The surface covered by this 92-residue minibinder was an exposed strand near the N-terminus of the addiction module toxin RelE from Thermodesulfobacteriota, together with the helices beside it. All the structures here were modeled, so every effect on binding is a prediction rather than a measurement.

Target: MLRIFKTKWFSRFAQREGLANDKLLEALREIEHGLIDADYRGGLLKKRIAREGSGKSGGFRTIIAYRSETRCVFMFAFVKQDKANLNKSEVVEYRTAADIYL

Starting binder: GPKPKDGDIEMYRVDAPLGKVIVTVKDDDKTYKLTITLSEENGKKKLKVIVEDENGKIIDSKELDASKQYTKKLSDNTYIVVFAVDLPEKKN

The binder's first strand paired with the target's, with binder M11 and R13 forming backbone hydrogen bonds to target I4 and L2. The binder's N-terminal loop ran past target F5, K8 and Y101. Each mutant was built on, and compared with, the best design so far, called the working design.

## Mutant 1: D6→L/R13→Y

Binder D6, in the N-terminal loop, only grazed target K8. Binder R13 lay against target L2, I4 and R29 and formed a salt bridge with E32. Predicted binding was far weaker with both replaced. No reliable pose emerged, and the loss could not be assigned to either mutation.

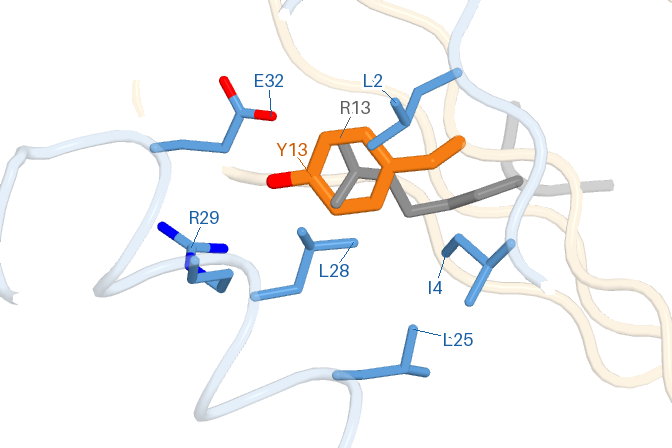
R13→Y near target L2, R29 and E32, with the old side chain gray, the new one orange and target residues blue. The close-ups each come from a single predicted structure, whose polar contacts are dashed; the text goes by what most predictions agree on, which may be fewer bonds.

## Mutant 2: K5→V

Binder K5 rested against target Y101. Valine here was expected to hurt. The complex could not be modeled with confidence, but a short, branched side chain may have suited this loop less well than a long, flexible one.

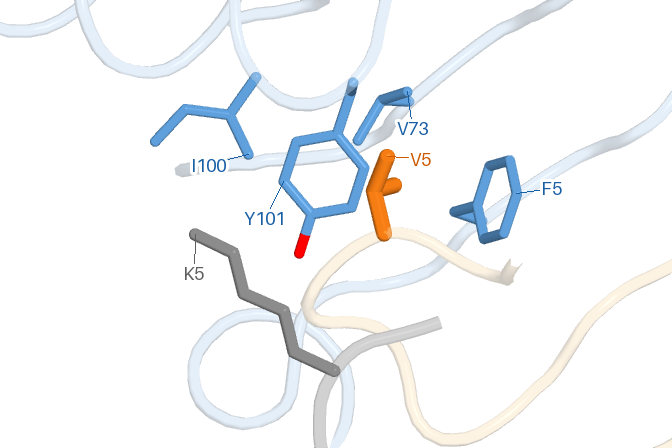
K5→V laid onto the earlier pose, near target F5, V73, I100 and Y101.

## Mutant 3: K3→P/R13→Y

The tyrosine was paired with a proline at binder K3, which had brushed target R3 and F5. Predicted affinity decreased sharply. The pose was again uncertain, leaving the proline's own effect unknown.

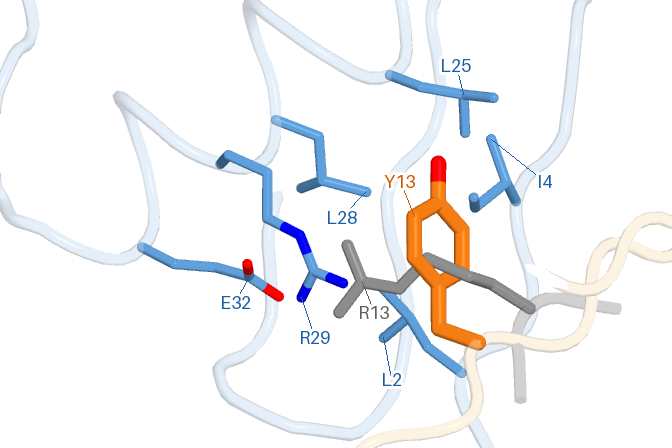
R13→Y laid onto the earlier pose, near target L2, I4, R29 and E32.

## Mutant 4: R13→Y

Here the only change was to the binder arginine that reached target E32. The mutant was predicted to bind much more weakly, with no dependable pose. Tyrosine alone was thus enough for a large loss, probably because it could not supply the salt bridge.

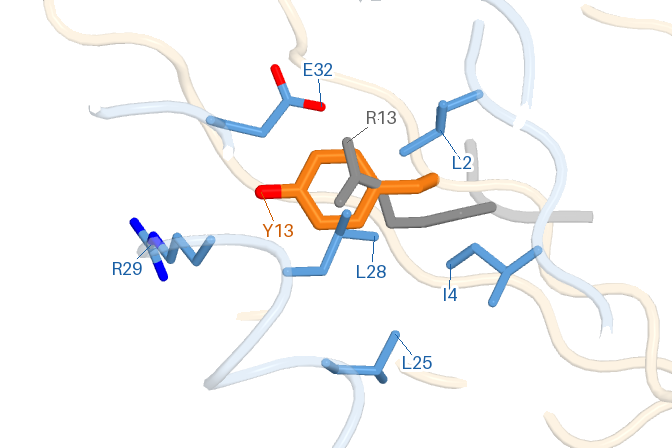
R13→Y among target L2, I4, L25, L28, R29 and E32.

## Mutant 5: D6→L/Q69→D

The leucine was combined with a change at binder Q69, a loop residue at the fringe of target D22 and L25. The pair was expected to hurt badly. Aspartate might have been repelled by target D22, though there was no trustworthy pose to confirm it.

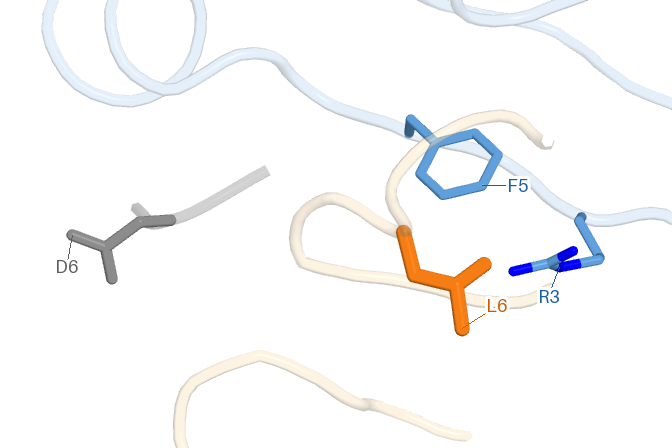
D6→L laid onto the earlier pose, near target R3 and F5.

## Mutant 6: D6→L

Binder D6, with its faint contact to target K8, was now replaced alone. Predicted binding was weaker, though less drastically than in mutant 5. With the binder's placement uncertain, contacts offered no explanation.

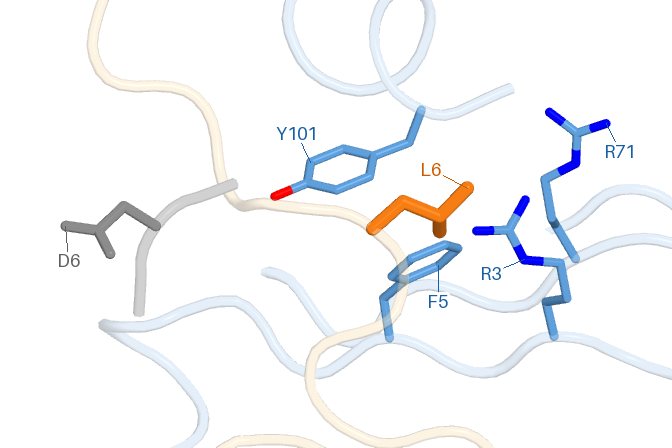
D6→L laid onto the earlier pose, near target R3, F5, R71 and Y101.

## Mutant 7: R13→M/Q69→H

These mutations replaced the binder's partner for target E32 and the glutamine near target D22. Predicted affinity fell steeply, and no convincing pose was found. Methionine has arginine's flexibility without its charge, so the result fitted a need for the salt bridge, although the histidine may have contributed.

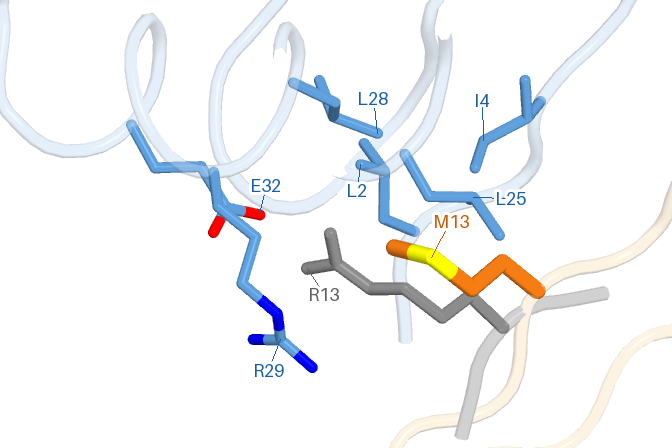
R13→M beside target L2, I4, R29 and E32.

## Mutant 8: I9→E

Binder I9, just ahead of the first strand, leaned on target K6 and shared a backbone hydrogen bond with it. The glutamate mutant was predicted to bind far more tightly and became the working design. E9 kept both interactions and added a salt bridge to that lysine. Matching its charge likely outweighed the loss of a hydrogen bond between binder D8 and target Y101.

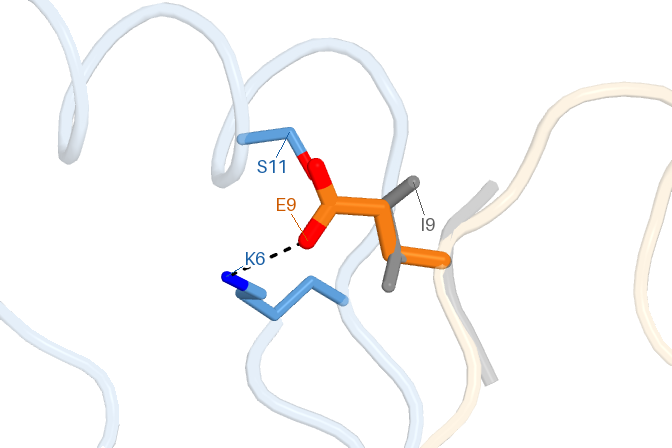
I9→E beside target K6 and S11.

## Mutant 9: L34→A/Q69→D

Binder L34, in the third strand, had no lasting target contact, while Q69 now hydrogen-bonded to target D22. Predicted binding became much weaker. D69 made no stable contact, and binder R13 and V81 lost their packing against target R29 and L25, respectively. Either repulsion between the aspartates or a loosened binder fold could have been responsible.

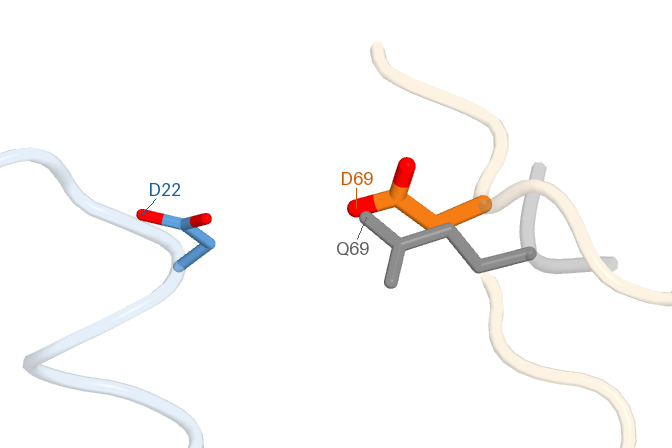
Q69→D near target D22.

## Mutant 10: D6→L

In the working design carrying E9, binder D6 had a backbone-mediated hydrogen bond with target K8. Leucine was expected to hurt considerably. It reached a hydrophobic patch of target F5, V73 and Y101, but the pose shifted and binder R13 and D15 lost their packing and salt bridge, respectively, with target R29. The new contacts apparently came at the strand's expense.

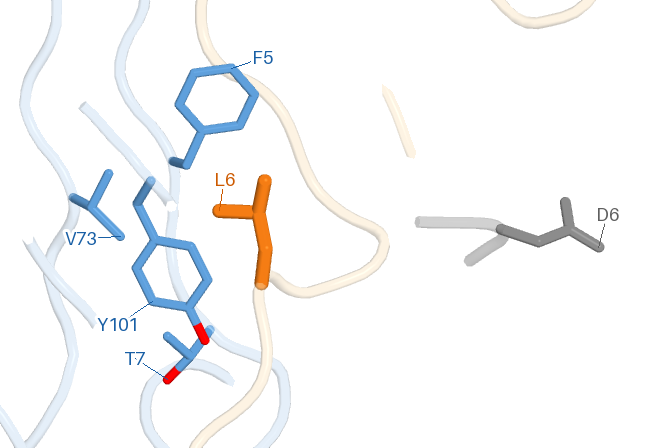
D6→L near target F5, T7, V73 and Y101, with the old binder laid onto the new pose.

## Mutant 11: K5→Q/D6→L

The same replacement of binder D6, next to target K8, came with a change at K5, by now only skimming target Y101. Predicted affinity increased, and both mutations joined E9 in the working design.

L6 again met target F5, V73 and Y101. Binder Q5 lay against target K8, paired with its backbone and made a backbone-mediated hydrogen bond with Y101. Binder P2 gained target W9 and F76, and P4 moved from target F5 to A97, while E9 retained only its salt bridge. Since leucine alone had hurt, glutamine probably let the loop seat it without disturbing the strand. Glutamine was not tested separately.

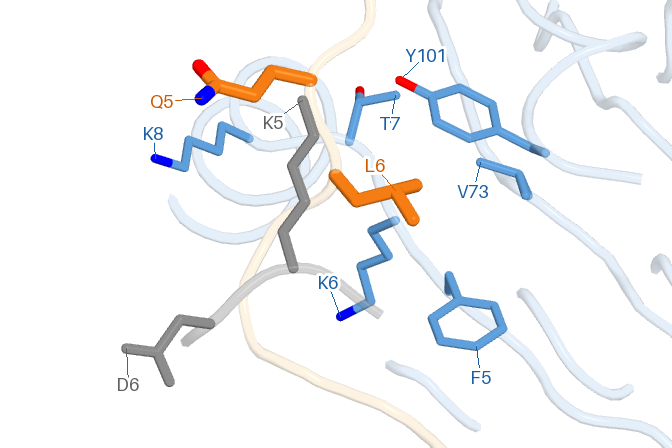
K5→Q/D6→L near target F5, K8, V73 and Y101, with the old binder laid onto the new pose.

## Mutant 12: G7→Y/Q69→R

Binder G7 shared a backbone hydrogen bond with target K6, and Q69 was marginally in touch with target D22. The mutant was predicted to bind far more weakly. Binder R69 formed a salt bridge with D22, and Y7 contacted target F5 and Y101, but the backbone bond vanished and binder L6 lost target V73. The ring may have crowded the leucine, though neither mutation was isolated.

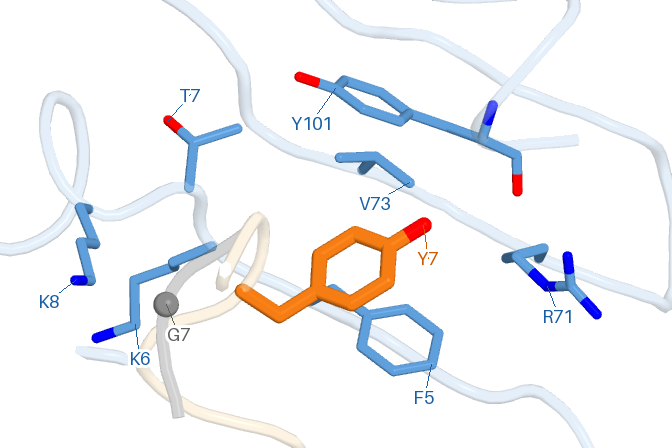
G7→Y near target F5, K6, V73 and Y101.

## Mutant 13: K3→P/R13→Y

Binder K3 now formed a salt bridge with target E93, as R13 did with E32. Replacing both was expected to hurt. P3 settled against target A97, I100 and Y101, while Y13 added packing with target I4 and L28 and hydrogen-bonded to R29 and E32. These contacts evidently did not repay the lost charge pairs.

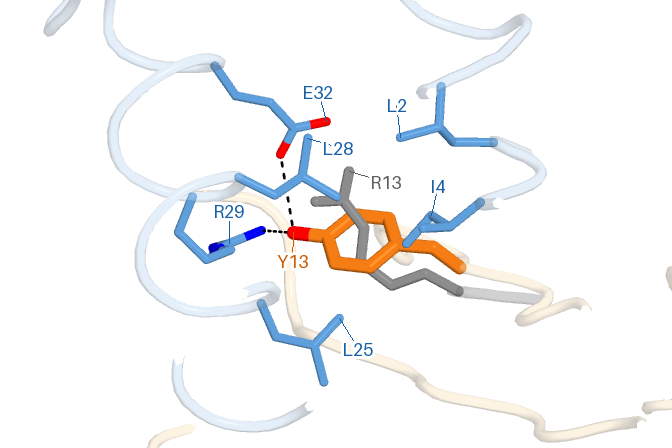
R13→Y surrounded by target L2, I4, L25, L28, R29 and E32.

## Mutant 14: Y12→L

Binder Y12, on the pairing strand, lay across target M1 and R3. Predicted binding was weaker with leucine. It touched the same residues, so the contacts did not explain the drop. A flat aromatic ring may simply have covered methionine and arginine better.

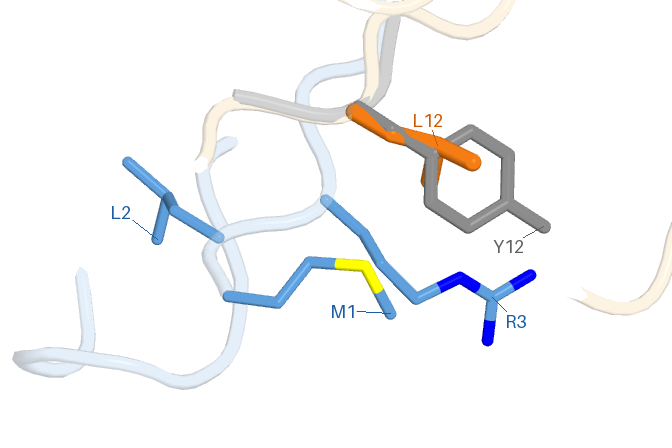
Y12→L next to target M1, L2 and R3.

## Mutant 15: R13→Y

Binder R13, bridging to target E32 and resting on L2, L25 and R29, was changed alone in the remodeled working design. Predicted affinity decreased. Y13 kept the backbone pairing and hydrogen-bonded to target R29 and E32, but binder D15 ended up near the like-charged E32. Arginine may have served both to pair with that glutamate and to screen it from D15.

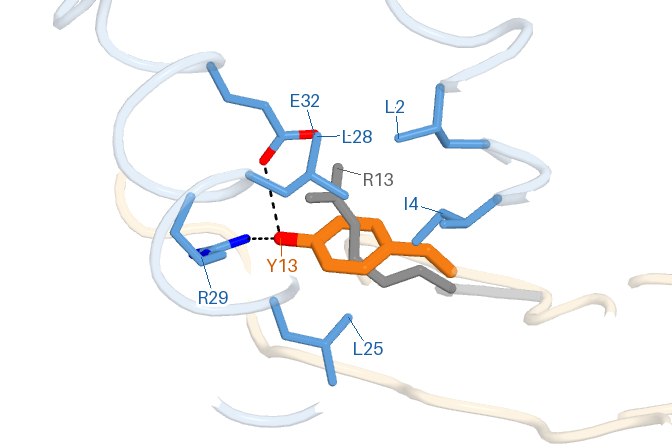
R13→Y with target L2, I4, L25, L28, R29 and E32.

## Mutant 16: G1→M/R13→Y

The same arginine was replaced along with binder G1, which had only glancing contact with target E93. Predicted binding was far weaker. The new methionine touched target F76, K83, L86, E90 and Y94, while Y13 hydrogen-bonded to target R29 but not E32. The loss exceeded that for tyrosine alone, suggesting that the methionine was a burden here despite its many contacts.

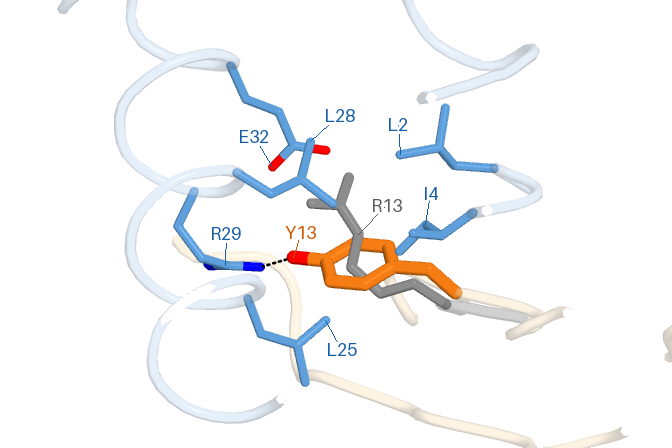
R13→Y near target L2, L25, R29 and E32.

## Mutant 17: R13→Y/D15→K

Binder R13 and D15 formed complementary salt bridges with target E32 and R29, respectively. Changing both was expected to hurt greatly. Binder K15 took over E32, to which Y13 also hydrogen-bonded, but target R29 lost its partner and binder L6 left target V73. A positive charge at position 15 apparently could not stand in for R13.

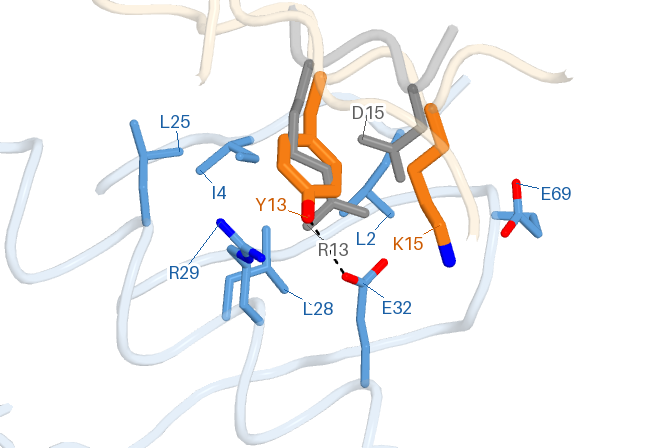
R13→Y/D15→K near target L2, R29, E32 and E69.

## Mutant 18: Q5→G/V25→F

Binder Q5 engaged target K8 and Y101, while binder V25, in the second strand, hardly reached target M1. Predicted affinity dropped sharply. G5 kept only the backbone bond to K8, binder P2 and P4 lost contacts, and F25 gained none. Glycine may have slackened the loop, or phenylalanine may have strained the fold.

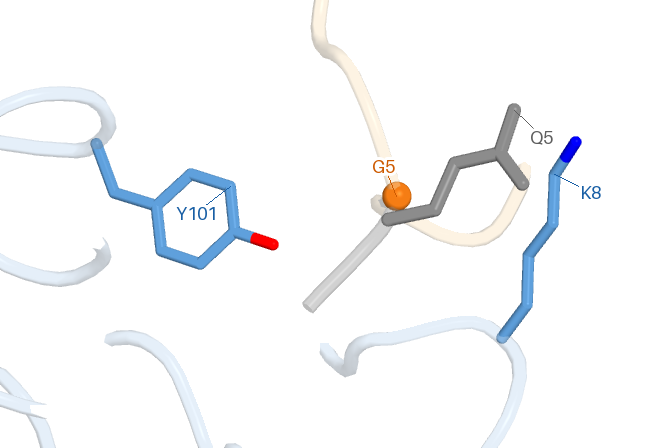
Q5→G beside target K8 and Y101.

## Mutant 19: D15→K/D86→N

Binder D15 paired with target R29, and D86, in a loop, had no persistent target contact. Predicted binding was essentially unchanged, and the working design was kept. N86 stayed uninvolved, while K15 formed salt bridges with target E32 and E69, plausibly a fair exchange with R13 still present. Binder P2 lost target W9 and F76, and P4 lost A97, so those contacts seemed dispensable.

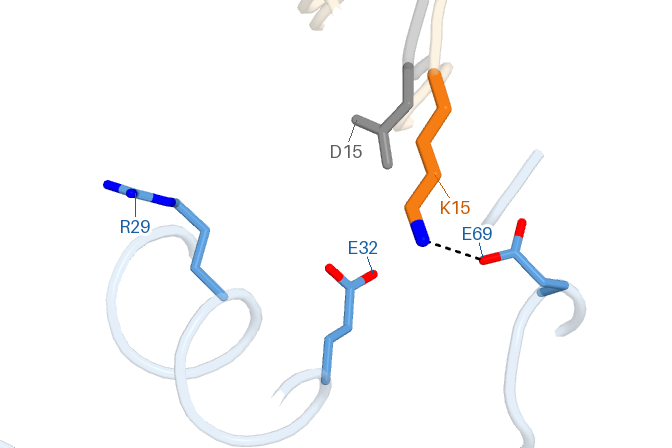
D15→K near target R29, E32 and E69.

## What the target wants

The best design overall was mutant 11, carrying K5→Q/D6→L/I9→E. It had a confidently modeled interface and was predicted to bind far more tightly than the start.

Final binder: GPKPQLGDEEMYRVDAPLGKVIVTVKDDDKTYKLTITLSEENGKKKLKVIVEDENGKIIDSKELDASKQYTKKLSDNTYIVVFAVDLPEKKN

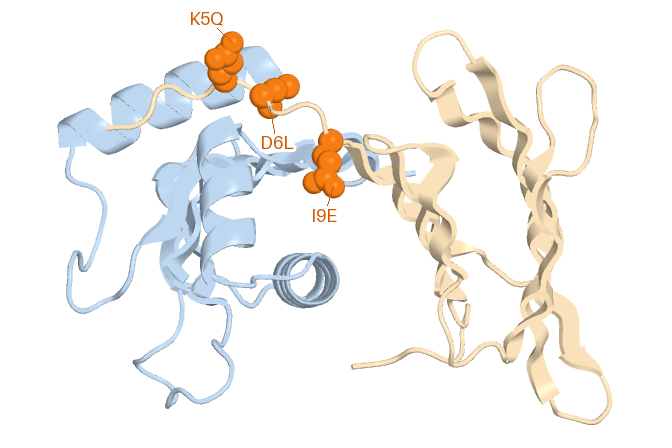
The final complex, with the target pale blue, the binder pale orange and the changed side chains as orange spheres.

The predictions favored a binder strand paired with target L2 and I4 and supported by matching charges. Binder position 9 preferred glutamate opposite target K6, the clearest single gain, and position 13 preferred arginine opposite target E32. Tyrosine outperformed leucine at binder position 12, over target M1 and R3. Position 15 could apparently carry either charge while R13 remained. Binder E10 against target R3, M11 against I4 and V81 against L25 also carried the interface, but were never varied.

In the binder's loop, the predictions favored leucine at position 6 on target F5, V73 and Y101, but only alongside glutamine at position 5. They argued against an uncharged residue at binder position 13 and, less certainly because these came in pairs, against bulk at positions 1 and 7, glycine at 5 and aspartate at 69. Extra contacts that cost a salt bridge or a backbone bond were often a poor trade for predicted affinity.